Q: How does a small protein grip a surface where flexible, positively charged side chains surround an exposed strand and a hydrophobic patch? That is the problem posed by the ribonuclease P protein component from Gammaproteobacteria.

The target is: MTEANTETPSSHRFRHPSRIPDKASFGRVFKQANRSRDKMFTILYRDNRSNKARLGLAVSKKNCRKATGRNRLKRIIRESFRDEQGHLSGIDIVVLNQPAATNANNKALFLSLKKHWQHCSDQTPKTAG

The starting 90-residue minibinder is: EESEEEDISVGGVYLQINDDESIGVLKNKKGRLFLVFFTDDDSYREIAEELLNFLEAKDFKKFFKLAKKLGVKDPKEFEEFKKELLKLSQ

Predicted complex (target, then binder):
């Protein structure tokens, strides 16, 4: 599996999450967002005008005071998103941490995020991907 | 109790830094500012933390100085971003 084949489905090994690309898209996610919330995370999401899944991270100091903790959360969120990108096509997503995420173990964090991705996917109209 | 983060849609400002990186700042109904750093590159981790520190301290002079160092593509867009962030923060 080489990264040179653009027409071949290259697999879910995409290592870098797509980002929200412009000012208008940013405004839509925050002014018109749908929400998914649990004790670990709040997810803001909205269908976009592309076929890509796009991720923003809003990890706050209020809810996680140590930078190493915030960086750990960011890494886990990016990894979980990367694993599920194929199911999130056409959705812009911003993840906010809640206080309980700081001390949760990795398994609990990944389980919470997976439920959120499923919710985002279920609540967004079917797209060709 | 959990509604503070759900009200994040009060407003936001955005700055494209380069082709791959951008910064968002958004505000909830309680007036708290959140930094969103859009990057696939983990090498920006320390800079993103510094930006967050300045934003939380409302040290906008240092915030803008650091953001400019990341690579301002359009000086007019950067000036508009500064005006919009200061307006958002009040």
């Amino acid at each position: 599996m080489t990264e040179a084949n653009t027409e071949t489905p290259s697999s879910h090994r995409f290592r870098h999450p797509s980002r929200i690309p412009d000012k208008a898209s940013f405004g839509r996610v925050f002014k018109q967002a749908n929400r998914s919330r649990d004790k670990m995370f709040t997810i803001l999401y909205r269908d976009n005008r592309s076929n890509k899944a796009r991720l923003g991270l809003a990890v706050s100091k209020k809810n996680c005071r140590k930078a190493t903790g915030r960086n750990r959360l960011k890494r886990i969120i990016r990894e979980s998103f990367r694993d599920e990108q194929g199911h999130l096509s056409g959705i812009d997503i911003v993840v906010l941490n809640q206080p309980a995420a700081t001390n949760a173990n990795n398994k609990a964090l990944f389980l919470s995020l997976k439920k959120h991705w499923q919710h985002c996917s279920d609540q967004t109209p079917k797209t060709a991907g | 109790e959990e509604s503070e983060e759900e009200d994040i849609s009060v407003g936001g400002v955005y700055l494209q830094i380069n082709d791959d990186e951008s910064i968002g700042v958004l505000k909830n109904k309680k007036g708290r500012l959140f930094l969103v750093f859009f990057t696939d590159d983990d090498s920006y981790r320390e800079i993103a933390e510094e930006l967050l520190n300045f934003l939380e301290a409302k040290d906008f002079k240092k915030f803008f100085k650091l953001a400019k160092k990341l690579g301002v593509k359009d000086p007019k867009e950067f000036e508009e971003f500064k005006k919009e962030l200061l307006k958002l923060s009040q």

A: Ranking its variants offers clues. All structures and effects on binding here are computed, with nothing measured.

Q: Does the first round's change, binder Glu49 to Asp, damage the interface?

A: No, binding likely holds. In the binder's second helix, Glu49 rests against target Ala67 and forms salt bridges with Arg70 and Lys74. The shorter Asp keeps only the Arg70 bridge. The start remains the running best.

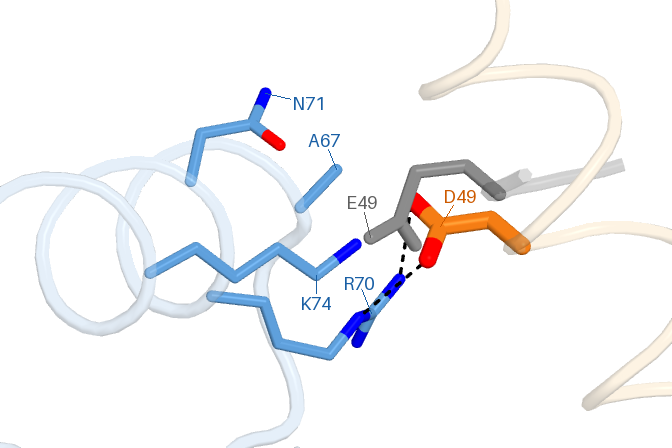
Glu49 to Asp, with the old side chain gray, the new one orange, and target Ala67, Arg70, Asn71 and Lys74 blue. Here and below, any dashes link polar atoms that lie close in one sampled model; some don't hold up in repeat predictions, and the text doesn't count them.

Q: Does combining Leu35 to Asp with Phe37 to Leu gain or lose affinity?

A: It is predicted to lose affinity and is dropped. Both original residues lie in the binder's third strand, grazing target Leu57. The variant cannot be placed reliably. A charge at 35 might disturb the fold, but neither change is isolated.

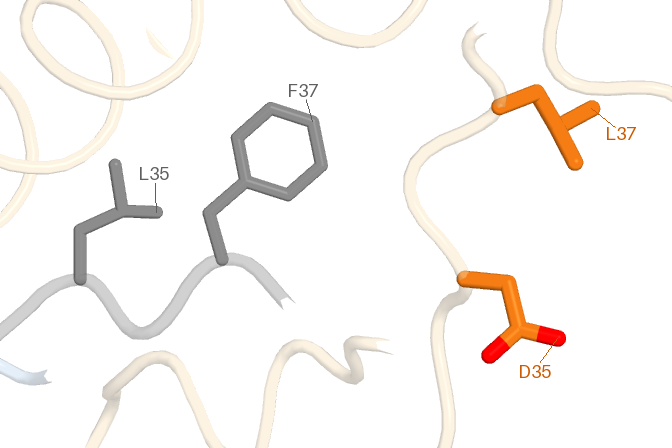
Leu35 to Asp and Phe37 to Leu, overlaid on the earlier design's pose.

Q: Should Val36 to Gln be avoided?

A: Yes, predicted binding drops, so Val stays. This third-strand residue lies against target Gly56 and Ala58. With Gln, no dependable bound arrangement emerges; a longer, polar side chain may fit poorly against that flat patch.

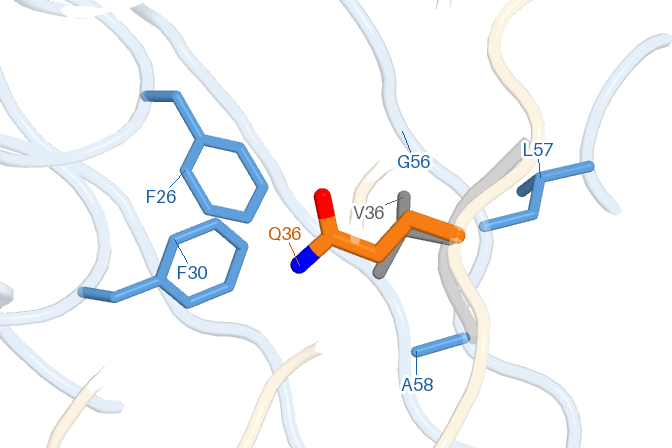
Val36 to Gln, overlaid on the earlier pose beside target Phe26, Phe30, Gly56, Leu57 and Ala58.

Q: Is Phe37 to Glu a gain-of-affinity change?

A: Yes, predicted affinity improves greatly. Where Phe only skims target Leu57, Glu makes a backbone-to-backbone hydrogen bond with it and salt bridges to target Lys74 and Arg78. Binder Asp42 loses its own Arg78 bridge, but an acid between two basic residues appears well worth the trade. This becomes the running best.

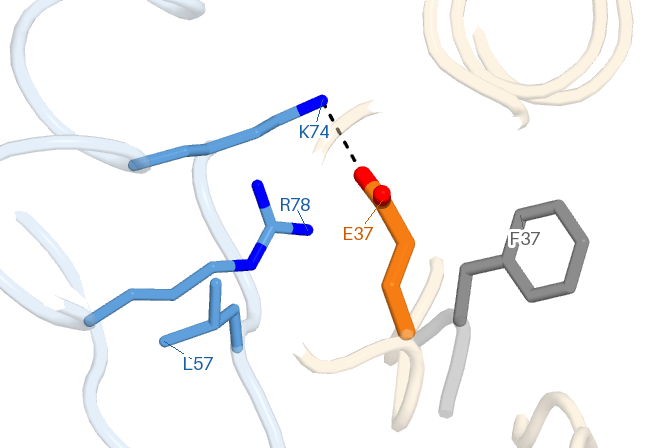
Phe37 to Glu, with target Leu57, Lys74 and Arg78.

Q: After Glu49 to Asp on this new background, how well does it bind?

A: Probably about as well as before. Again the bridge to target Arg70 survives while the Ala67 and Lys74 contacts go. Glu49 stays.

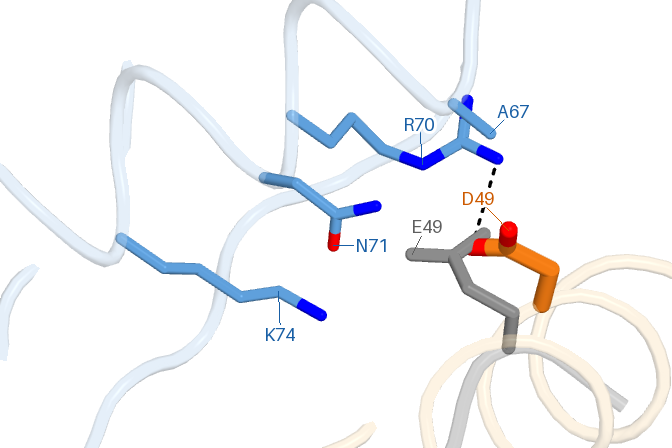
Glu49 to Asp, with target Ala67, Arg70, Asn71 and Lys74.

Q: Does Glu49 to Trp harm the interface?

A: Yes, binding likely suffers, and Glu is kept. Trp touches target Ala67, Arg70 and Lys74 and hydrogen-bonds to Asn71, but forms no salt bridges. Since Asp is tolerated, charge seems to matter more here than coverage.

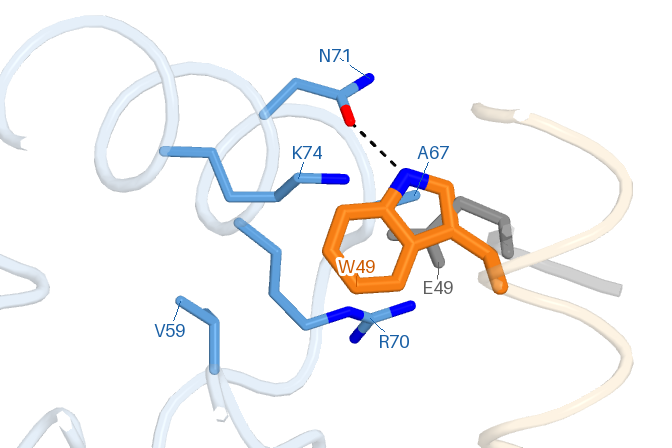
Glu49 to Trp, with target Val59, Ala67, Arg70, Asn71 and Lys74.

Q: Tell me whether Ile8 to Val plus Phe34 to Ile gains or loses affinity.

A: Neither; predicted affinity is about level, and the pair is set aside. Shortening binder loop residue 8 gives up target Leu44 and Leu96, while strand residue 34 trades target Ser60 and Leu96 for Ala58. New bonds from binder Asp7 to target Arg37 and Thr42 may compensate.

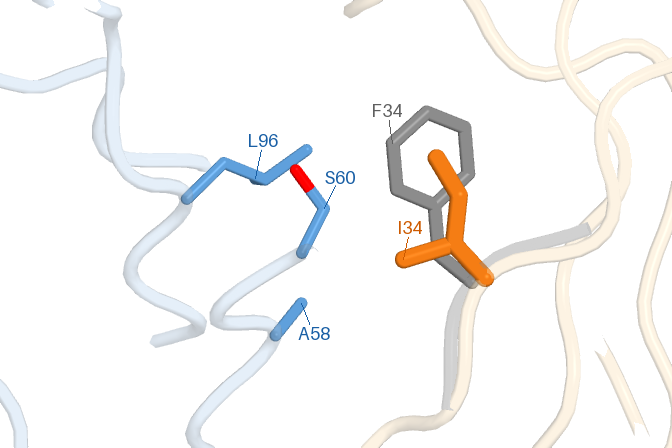
Phe34 to Ile, with target Ala58, Ser60 and Leu96.

Q: Should Thr39 to Ala be avoided?

A: No, it boosts predicted binding and joins the running best. In this binder loop, either residue hydrogen-bonds to target Arg78 through its backbone, so the contacts leave the gain unexplained.

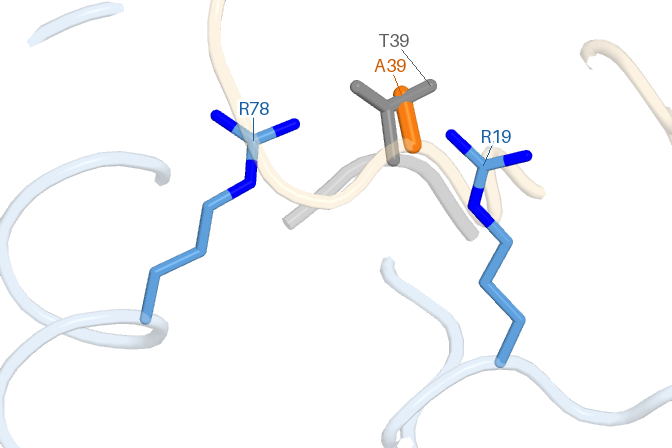
Thr39 to Ala, with target Arg19 and Arg78.

Q: Does Ser9 to Ile with Glu21 to Phe raise affinity?

A: Yes, modelled affinity improves, and both carry forward. In a binder loop, Ile9 settles against target Phe30, which Ser only brushes. Position 21, in the second strand, scarcely reaches target Arg19 either way. Binder Asp40 also picks up target Ser18 and Arg19. Hydrophobic packing is a plausible cause, but neither change can take sole credit.

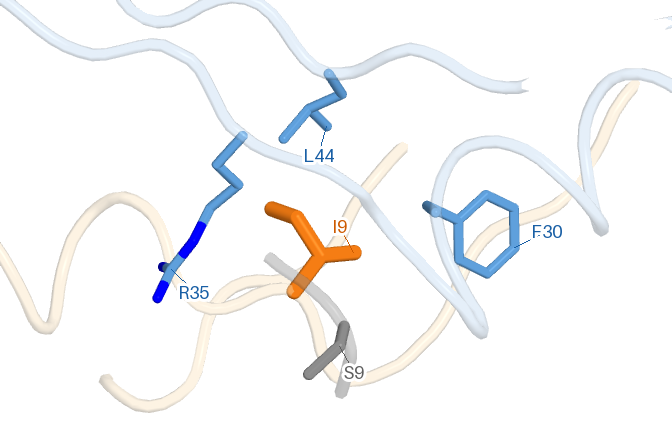
Ser9 to Ile, with target Phe30, Arg35 and Leu44.

Q: After Leu35 to Val, how well does it bind?

A: Less well, by prediction, so Leu stays. Both residues only graze target Leu57, Ala58 and Val59, which explains little. Binder Asp40 loses its packing against target Arg19, and Leu may also support the binder's own core better.

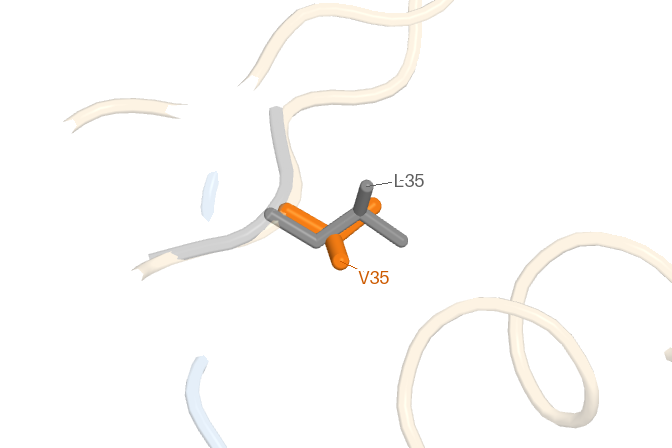
Leu35 to Val in the binder.

Q: Does Glu4 to Asp damage the interface?

A: No, binding likely holds. In the binder's first helix, Glu hardly meets target Arg35 and Arg37, whereas Asp bridges to Arg37. That bridge brings no evident benefit, and Glu4 remains.

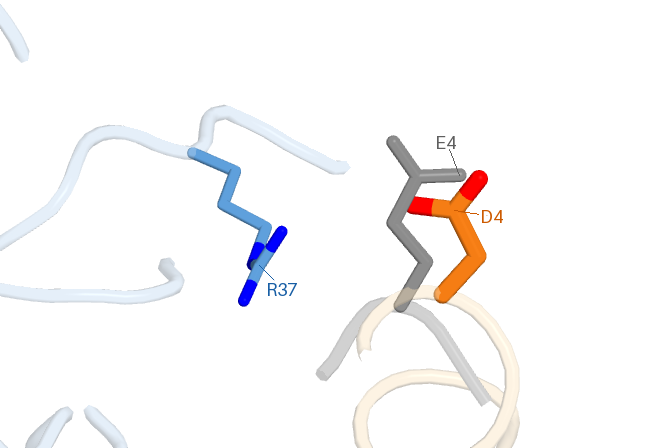
Glu4 to Asp, with target Arg37.

Q: Does the Phe38 to Asn variant gain or lose affinity?

A: Neither; computed affinity is about the same. From the third strand, Phe presses against target Arg19, Ile20, Phe26 and Gly56. Asn loses the latter two but hydrogen-bonds to the Ile20 backbone, perhaps an even exchange. Phe38 is retained.

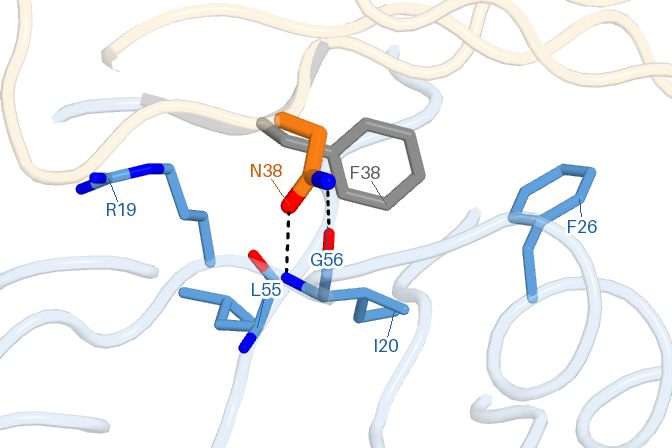
Phe38 to Asn, with target Arg19, Ile20, Phe26, Leu55 and Gly56.

Q: Should Glu49 to Asp be avoided in the current running best?

A: Not necessarily; it is predicted to be neutral. This time Asp bridges to both target Arg70 and Lys74, giving up only Ala67. The running best keeps Glu.

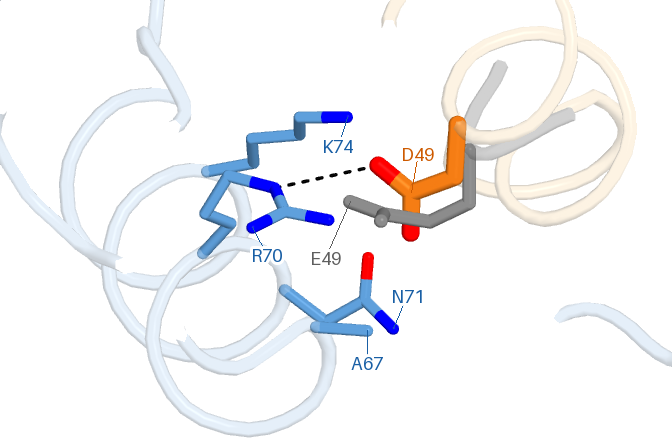
Glu49 to Asp, with target Ala67, Arg70, Asn71 and Lys74.

Q: Is Asp20 to His a gain-of-affinity change?

A: No, expected affinity is essentially unchanged, and Asp stays. Either residue in this binder loop makes only glancing contact with target Arg19, which may be why the charge is dispensable.

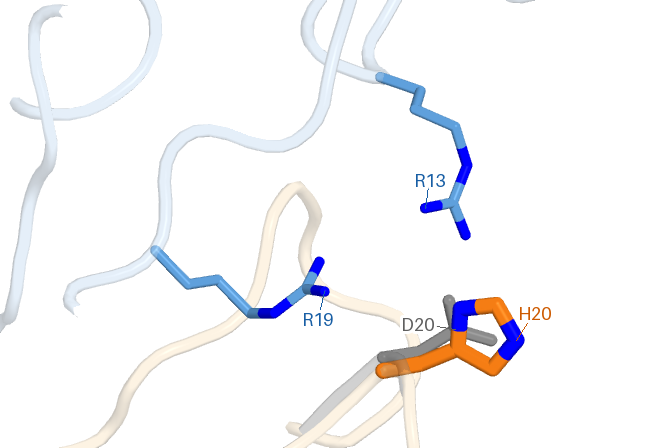
Asp20 to His, with target Arg13 and Arg19.

Q: After Ile8 to Gln and Asp41 to Trp, how well does it bind?

A: Probably less well, so neither loop change is kept. Position 8 stays at the fringe of target Arg35, while Trp41 loses the backbone hydrogen bond to target Arg78. Binder Glu37 also loses its Arg78 bridge, and binder Asp40 its hydrogen bond to target Ser18 and packing against Arg19. Trp may distort that loop, though this round cannot separate the changes.

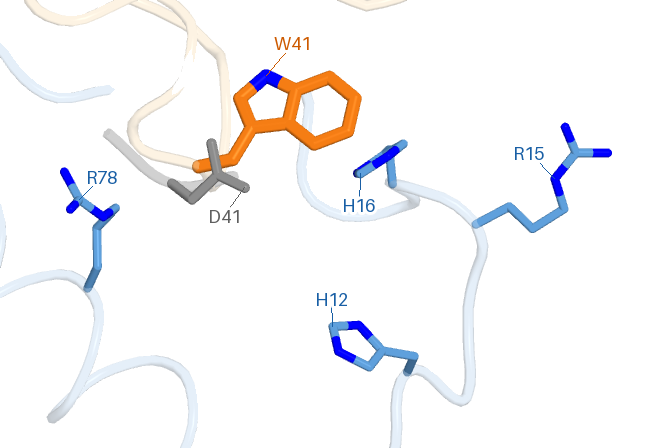
Asp41 to Trp, with target His12, Arg15, His16 and Arg78.

Q: Does Glu37 to Phe damage the interface?

A: Yes, binding likely suffers, so Glu remains. Phe preserves the backbone bond with target Leu57 and still leans on Lys74, but the bridges to Lys74 and Arg78 vanish. This suggests that Glu's advantage comes from its charge.

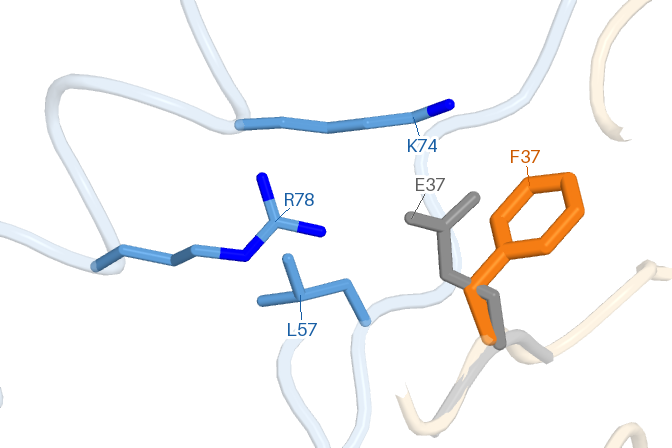
Glu37 to Phe, with target Leu57, Lys74 and Arg78.

Q: Which design is best overall?

A: The one carrying Ser9 to Ile, Glu21 to Phe, Phe37 to Glu and Thr39 to Ala. It ranks far above the start, with a confidently predicted interface.

Its sequence is: EESEEEDIIVGGVYLQINDDFSIGVLKNKKGRLFLVEFADDDSYREIAEELLNFLEAKDFKKFFKLAKKLGVKDPKEFEEFKKELLKLSQ

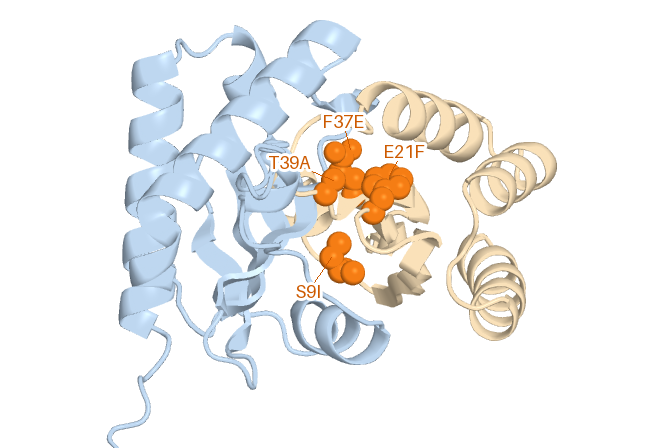
The final complex, with the target pale blue, the binder pale orange and side chains that differ from the start as orange spheres.

Q: What does this target want from a binder?

A: The predictions favor a strand that pairs with target Leu57, backed by well-placed acids. The clearest preference is Glu at binder position 37, reaching target Lys74 and Arg78. Position 49 takes either Glu or Asp near target Arg70. Acids at the margins, at binder positions 4 and 20, seem less important.

Around target Phe26, Phe30 and Gly56, the favored design places its compact Val36 alongside Ile9, Tyr14, Leu26 and Phe38, though a hydrogen-bonding Asn also serves at 38. Ala is preferred to Thr at 39, in the binder loop whose backbone holds target Arg78.

The predictions argue against Phe at binder position 37, Trp at 49, Gln at 36 and Val at 35. Asp at 35 and Trp at 41 are suspect too, although each appears only alongside another change.